The target is a bacterial BrnT family toxin: MAESVFFDEYAVQFYDEEHSSEEDRFIMLGMSNLSRMLIVCHCERAEGQLIRIISARKATKKESRFYPYGAL

The starting binder is a nanobody, numbered sequentially along its chain: QVQLQESGGGLVQAGGSLRLSCAASGRTSSIMAMGWYRQAPGKERELVATILSGGITKYADSVRGRFTIARDNAKNTVYLQMNSLNPEDTAVYYCNAASLSIDYDDAIDYWGQGTQVTVSS

Every structure and every effect on binding described here comes from computation, not experiment.

What happens with phenylalanine in place of the binder's Ser53, arginine in place of Lys58 and valine in place of Ala107? This candidate scores far below the start, which remains the working design. The two CDR2 residues only graze the target, but Ala107 in CDR3 nestles against the target's Lys62 and Phe66, where branching may not fit. No reliable pose emerges to test that idea.

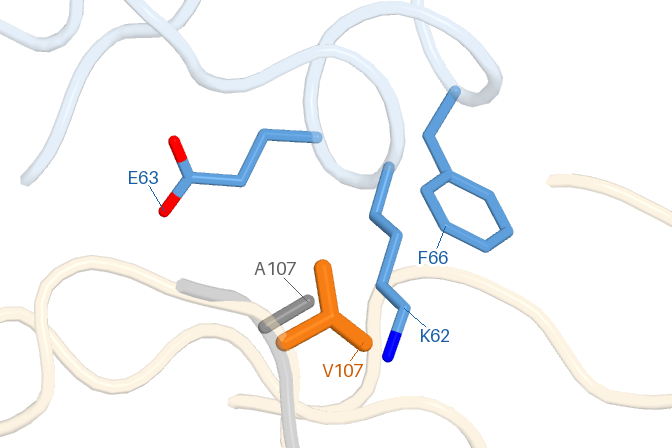
Valine in place of Ala107 near the target's Lys62, Glu63 and Phe66, with the old side chain gray, the new one orange and target residues blue. These views use one predicted model apiece and draw its polar contacts as dashes; some don't hold up in repeat predictions, and the text doesn't count them.

How does the binder fare with arginine in place of Leu52 and proline in place of Asp103? It scores far below the working design, with its placement uncertain. Leu52 offers a nonpolar surface to the target's Phe66, and Asp103 hydrogen-bonds to the target's His19. Arginine may bring charge into a greasy contact, while proline restricts the loop and has no polar side chain.

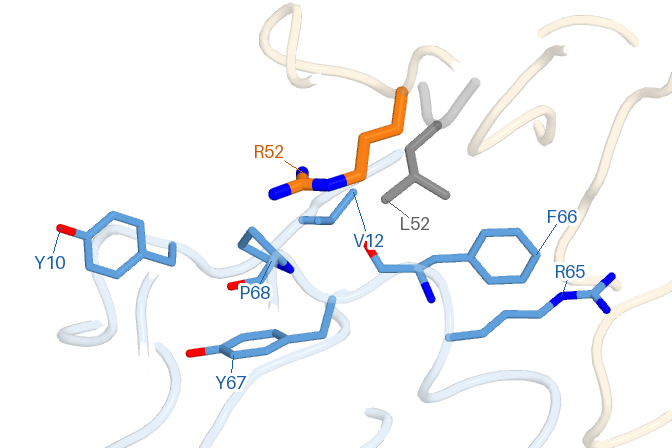
Arginine in place of Leu52, with the target's Val12, Phe66 and Pro68.

What about tyrosine in place of Ser101, glycine in place of Asp103 and tryptophan in place of Tyr104? The candidate scores below the working design. Ser101 and Tyr104 make only glancing contact, and glycine cannot reproduce Asp103's side-chain chemistry near the target's His19. Without a dependable pose, the effect of the larger rings is unknown.

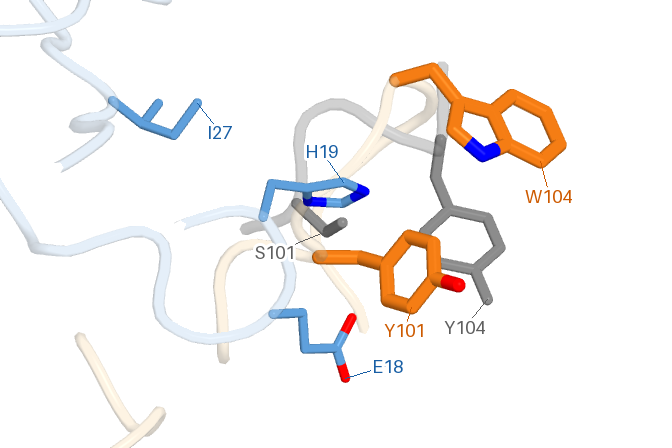
Tryptophan in place of Tyr104 and tyrosine in place of Ser101, near the target's Glu18, His19 and Ile27.

What follows from valine in place of both Ser29 and Ser101, with tryptophan in place of Met32? The result scores far below the working design and cannot be placed with confidence. In CDR1, valine removes the hydroxyl from a residue that hydrogen-bonds to the target's Glu17. Flexible Met32 fits against the target's Val12, Phe14 and Phe66, where rigid tryptophan may be too bulky.

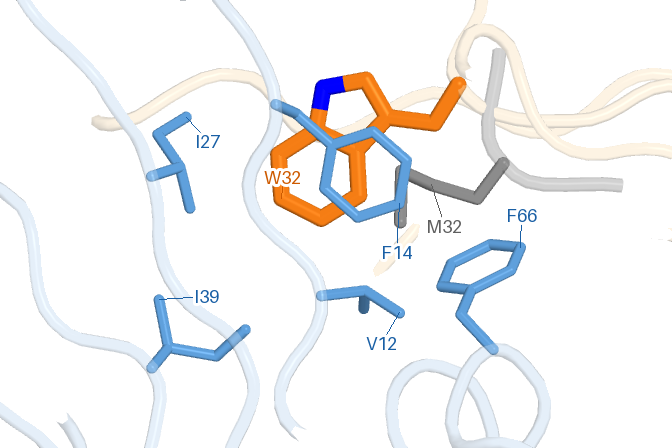
Tryptophan in place of Met32, among the target's Val12, Phe14 and Phe66.

How do aspartate in place of Asn96, phenylalanine in place of Ile102 and glutamate in place of Asp105 fare together? They score above the working design and are carried forward. Asn96 has no steady partner, whereas Asp96 forms a salt bridge with the target's Arg65, which the binder's Leu47 and Thr50 now also engage. Ile102 meets the target's His19, Ile27 and Cys41; the broader Phe102 keeps Ile27 and reaches Phe14, Tyr15 and Asp16. Position 105 stays peripheral. Charge pairing and ring packing could both contribute.

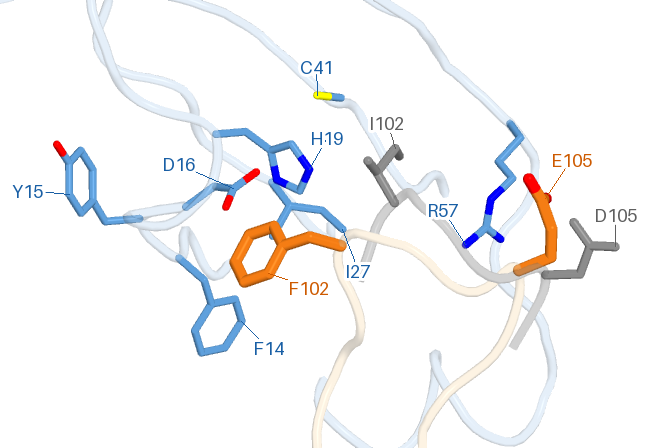
Phenylalanine in place of Ile102 and glutamate in place of Asp105, with the target's Phe14, Tyr15, Asp16, Ile27 and Arg57.

What comes of alanine in place of Thr50, arginine in place of Glu105 and glutamine in place of Ala107? This candidate scores far below the working design and yields no trustworthy pose. Alanine lacks the hydroxyl of Thr50, a hydrogen-bond partner of the target's Arg65. Arg105 could be repelled by the target's nearby Arg57, and glutamine may crowd Ala107's spot against Lys62 and Phe66.

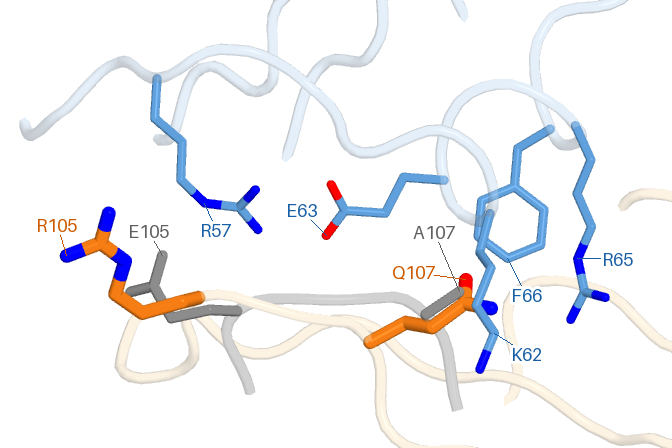
Glutamine in place of Ala107 and arginine in place of Glu105, near the target's Arg57, Lys62 and Phe66.

Where do arginine in place of Met32, leucine in place of Ala98 and glutamate in place of Asp109 lead? The candidate scores above the working design and replaces it. Ala98 reaches only the target's Phe66, while Leu98 also meets Lys62 and Arg65, plausibly filling space along that helix. Arg32 keeps methionine's contacts with the target's Phe14 and Phe66, as a long side chain can despite its charged tip. Glu109 still touches the target's Lys62, but the salt bridges to Lys62 and Arg65 are gone.

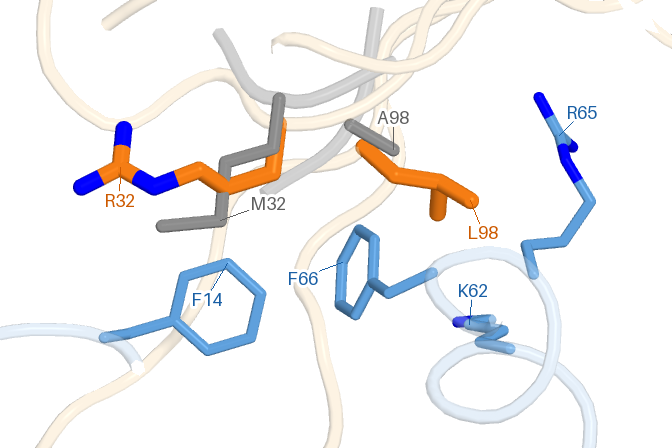
Leucine in place of Ala98 and arginine in place of Met32, with the target's Phe14, Lys62, Arg65 and Phe66.

What is the effect of leucine in place of Arg32, histidine in place of Asp106 and aspartate in place of Glu109? Together they score far below the working design. Leu32 keeps both aromatic partners, and Asp109 restores a salt bridge to the target's Lys62. His106, however, loses aspartate's hydrogen bond to the target's Thr60 and its contact with Lys62. That may be the cost, though the binder's Leu100 and Phe102 also leave the target's Phe14.

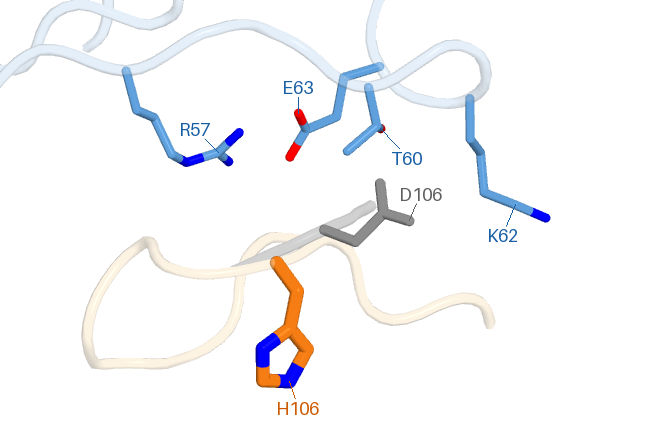
Histidine in place of Asp106, near the target's Arg57, Thr60, Lys62 and Glu63.

And tyrosine in place of Leu98, leucine in place of Phe102 and asparagine in place of Asp106? This combination scores far below the working design, with no clear binding arrangement. Tyrosine may overfill the space beside the target's Phe66, leucine offers less surface to Phe14 and Ile27, and asparagine removes a negative charge near Lys62.

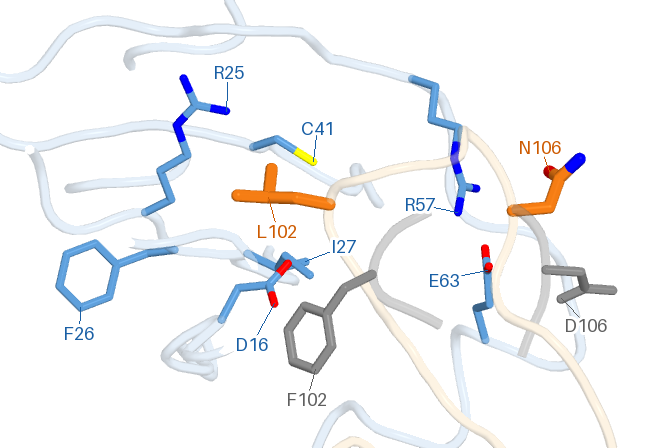
Leucine in place of Phe102 and asparagine in place of Asp106, with the target's Arg25, Phe26, Ile27, Arg57 and Glu63.

How does a candidate do with glutamate in place of Gly35, serine in place of Phe102 and proline in place of Ala107? It scores far below the working design. Gly35 lies at the edge of the target's Arg65 and Ala107 against Phe66, and both may lack room for more. Serine gives up the ring that spans the target's Phe14 and Ile27. The pose is too uncertain to separate these effects.

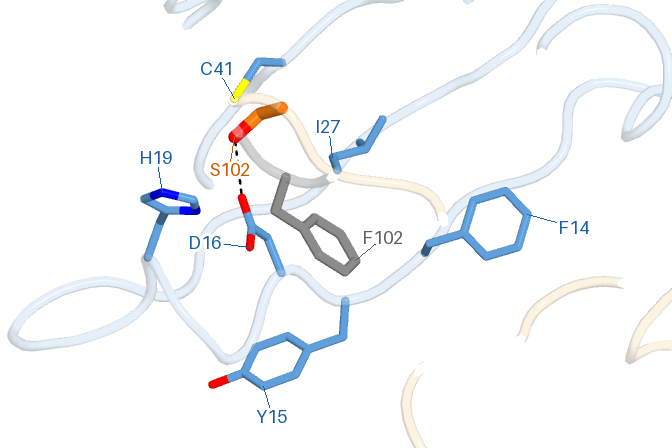
Serine in place of Phe102, near the target's Phe14, Tyr15, Asp16 and Ile27.

What do glutamine in place of Gly35 and isoleucine in place of Leu98 do? The pair scores far below the working design. Gln35 merely brushes the target's Arg65, as glycine does. Ile98 keeps the target's Phe66 but loses Lys62 and Arg65, and the binder's Leu47 and Thr50 also lose contacts with Arg65. Isoleucine branches closer to the backbone than leucine, so shape may matter here, though Gln35 could share the blame.

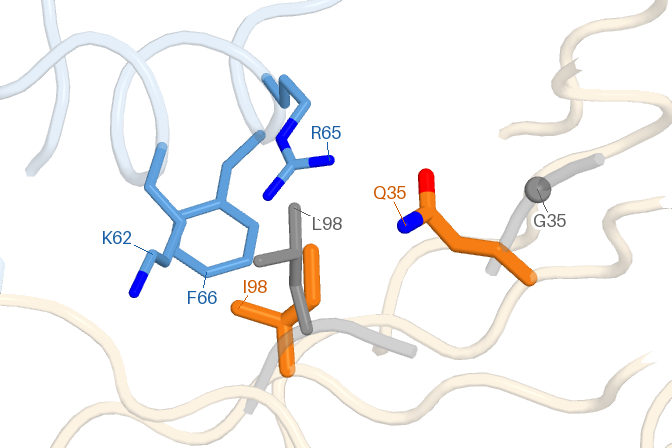
Isoleucine in place of Leu98 and glutamine in place of Gly35, beside the target's Lys62, Arg65 and Phe66.

What if the binder has valine in place of Lys58 and glutamine in place of both Leu98 and Leu100? It scores far below the working design, and its pose is unresolved. Lys58 hydrogen-bonds to the backbone of the target's Tyr67 and Tyr69, which valine's side chain cannot do. Both leucines cover the target's Phe66, a surface probably less suited to polar amides.

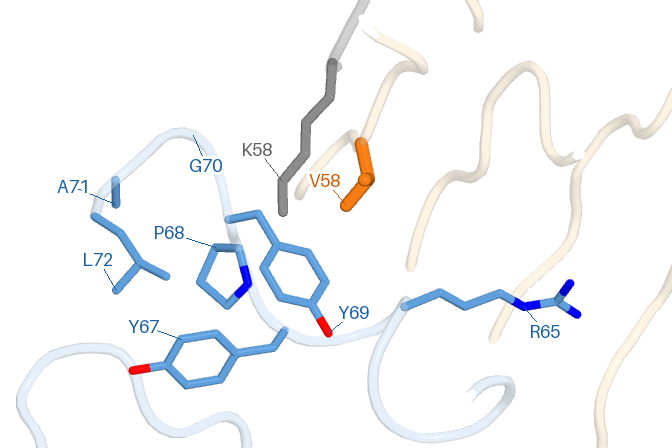
Valine in place of Lys58, alongside the target's Tyr67, Pro68, Tyr69 and Leu72.

How do isoleucine in place of Leu52, asparagine in place of Ser101 and glutamate in place of Tyr104 compare? This candidate scores above the working design and takes over. Asn101 gains contact with the target's His19, and the binder's Arg27 and Ser29 pick up a salt bridge and a hydrogen bond to Glu18. Yet Ile52 keeps the target's Phe66 while losing Pro68. Glu104 retains a backbone bond to the target's Arg57 but drops tyrosine's contacts with Arg25, Ile27 and Cys41. These mixed changes only partly explain the gain.

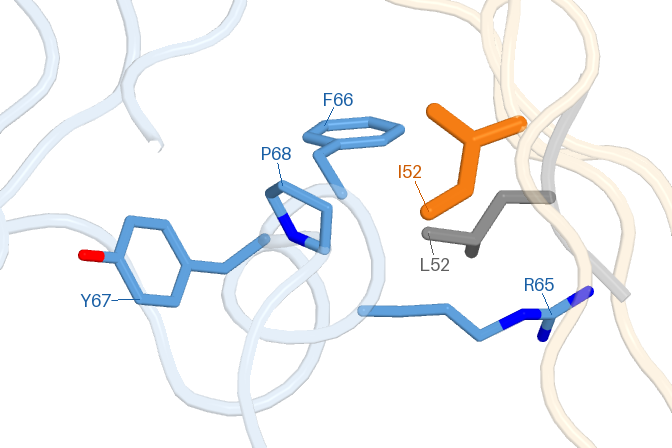
Isoleucine in place of Leu52, near the target's Phe66, Tyr67 and Pro68.

What results from asparagine in place of Gly54 and proline in place of Ile56? The pair scores above the working design, and both edits are kept. Asn54 adds just a faint contact with the target's Val12, and Pro56 rests against Pro68 as isoleucine does. The binder's Ile52, though, now also reaches the target's Phe14, Tyr67 and Pro68. Both edits narrow the backbone's options, so they may act by reshaping CDR2.

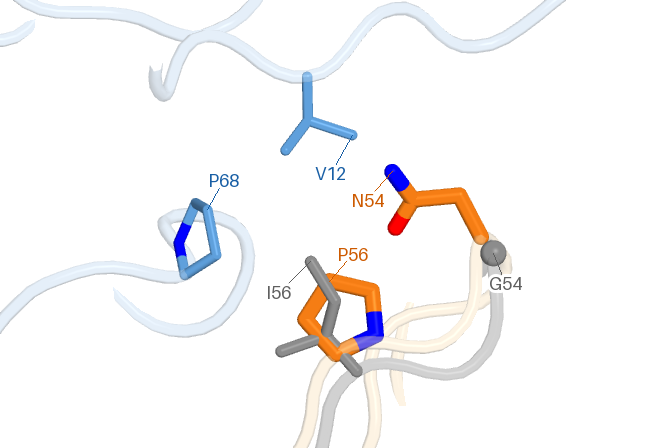
Proline in place of Ile56 and asparagine in place of Gly54, with the target's Val12 and Pro68.

What about asparagine in place of Arg27, leucine in place of Ser53 and tyrosine in place of Asp106? The candidate scores far below the working design. Asn27 loses the salt bridge to the target's Glu18, and Leu53 finds no lasting partner. Tyr106 reaches the target's Ile27, Ile39, Arg57 and Glu63, but forfeits aspartate's hydrogen bond to Thr60 and salt bridge to Lys62. The new packing apparently fails to repay the lost polar links.

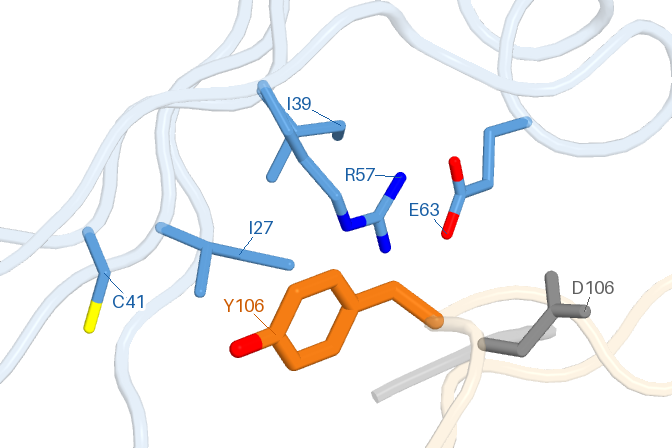
Tyrosine in place of Asp106 near the target's Ile27, Ile39, Arg57 and Glu63, with the old binder laid onto the new pose.

How does the binder respond to proline in place of Ser53, serine in place of Leu98 and tyrosine in place of Asp103? It scores far below the working design, with no convincing pose. Serine is too short to match Leu98's coverage of the target's helix, and tyrosine is unlikely to preserve Asp103's hydrogen bond, now to the target's Ser55. Ser53 has little contact to lose, but proline could distort CDR2.

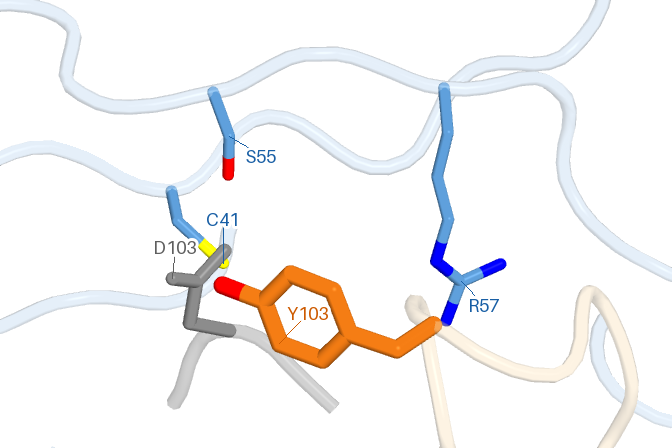
Tyrosine in place of Asp103 near the target's Cys41, Ser55 and Arg57, with the variant laid onto the earlier design's pose.

What happens with histidine in place of Arg32, glycine in place of Leu98 and serine in place of Asn101? These edits score far below the working design. His32 keeps the target's Phe14 and Phe66 but loses arginine's hydrogen bond to the Tyr15 backbone. Ser101 trades the target's His19 for a backbone bond to Arg57. Gly98 leaves Lys62 and Arg65 and scarcely reaches Phe66, probably opening a gap in the interface.

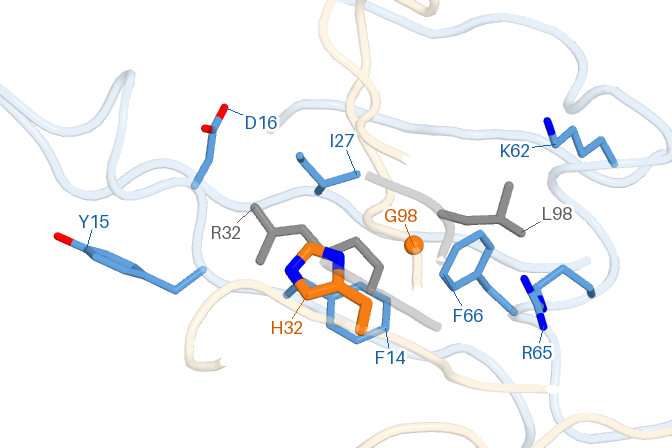
Histidine in place of Arg32 and glycine in place of Leu98, with the target's Phe14, Tyr15, Lys62, Arg65 and Phe66.

Where does a candidate land with glutamate in place of Arg27, glycine in place of Asp96 and tyrosine in place of Leu98? It scores far below the working design and has no credible pose. Glu27 would face like charge at the target's Glu18, glycine cannot form Asp96's salt bridge to Arg65, and tyrosine may crowd Phe66.

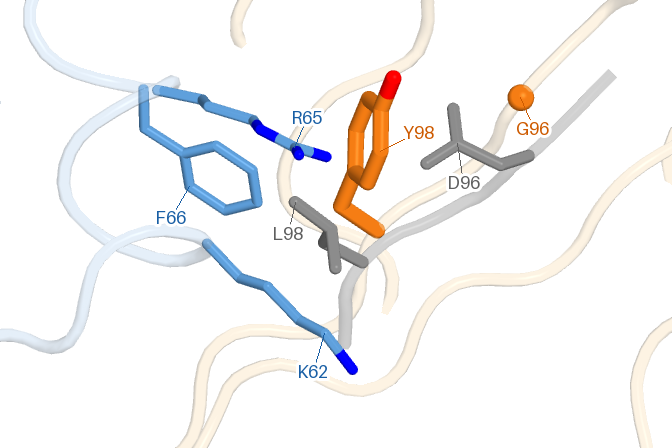
Tyrosine in place of Leu98 and glycine in place of Asp96, beside the target's Lys62, Arg65 and Phe66.

The best design overall is the one that adds Asn54 and Pro56 to the earlier retained edits. It scores far above the start, with a confidently predicted interface: QVQLQESGGGLVQAGGSLRLSCAASGRTSSIRAMGWYRQAPGKERELVATIISNGPTKYADSVRGRFTIARDNAKNTVYLQMNSLNPEDTAVYYCDALSLNFDEEDAIEYWGQGTQVTVSS

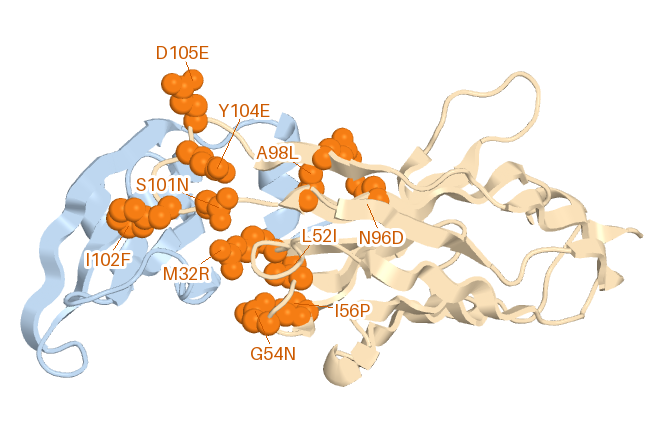
The whole final complex, with the target pale blue, the binder pale orange and side chains that differ from the start as orange spheres.

The predictions favor a binder that surrounds the target's Phe66 with well-fitted nonpolar side chains: leucines at 98 and 100, isoleucine at 52, and alanines at 33 and 107. They favor arginine at 32, lying against the target's Phe14 and Phe66, and phenylalanine at 102, which ends up against the target's Asp16, Arg25, Phe26, Cys41, His42 and Ile54.

Around this core, they favor matched charges and hydrogen bonds. The binder's Asp96, Thr50 and Tyr37 meet the target's Arg65; Asp106 meets Thr60 and Lys62; Arg27 and Ser29 meet Glu18; Asp103 meets Ser55; and Lys58 bonds to the backbone of Tyr67.

The predictions argue against removing these polar partners, enlarging Gly35 or Ala107, shrinking Phe102, or exchanging Leu98 for something tiny, polar, aromatic or differently branched. Because the edits always come in groups, each of these preferences is an inference from the overall pattern.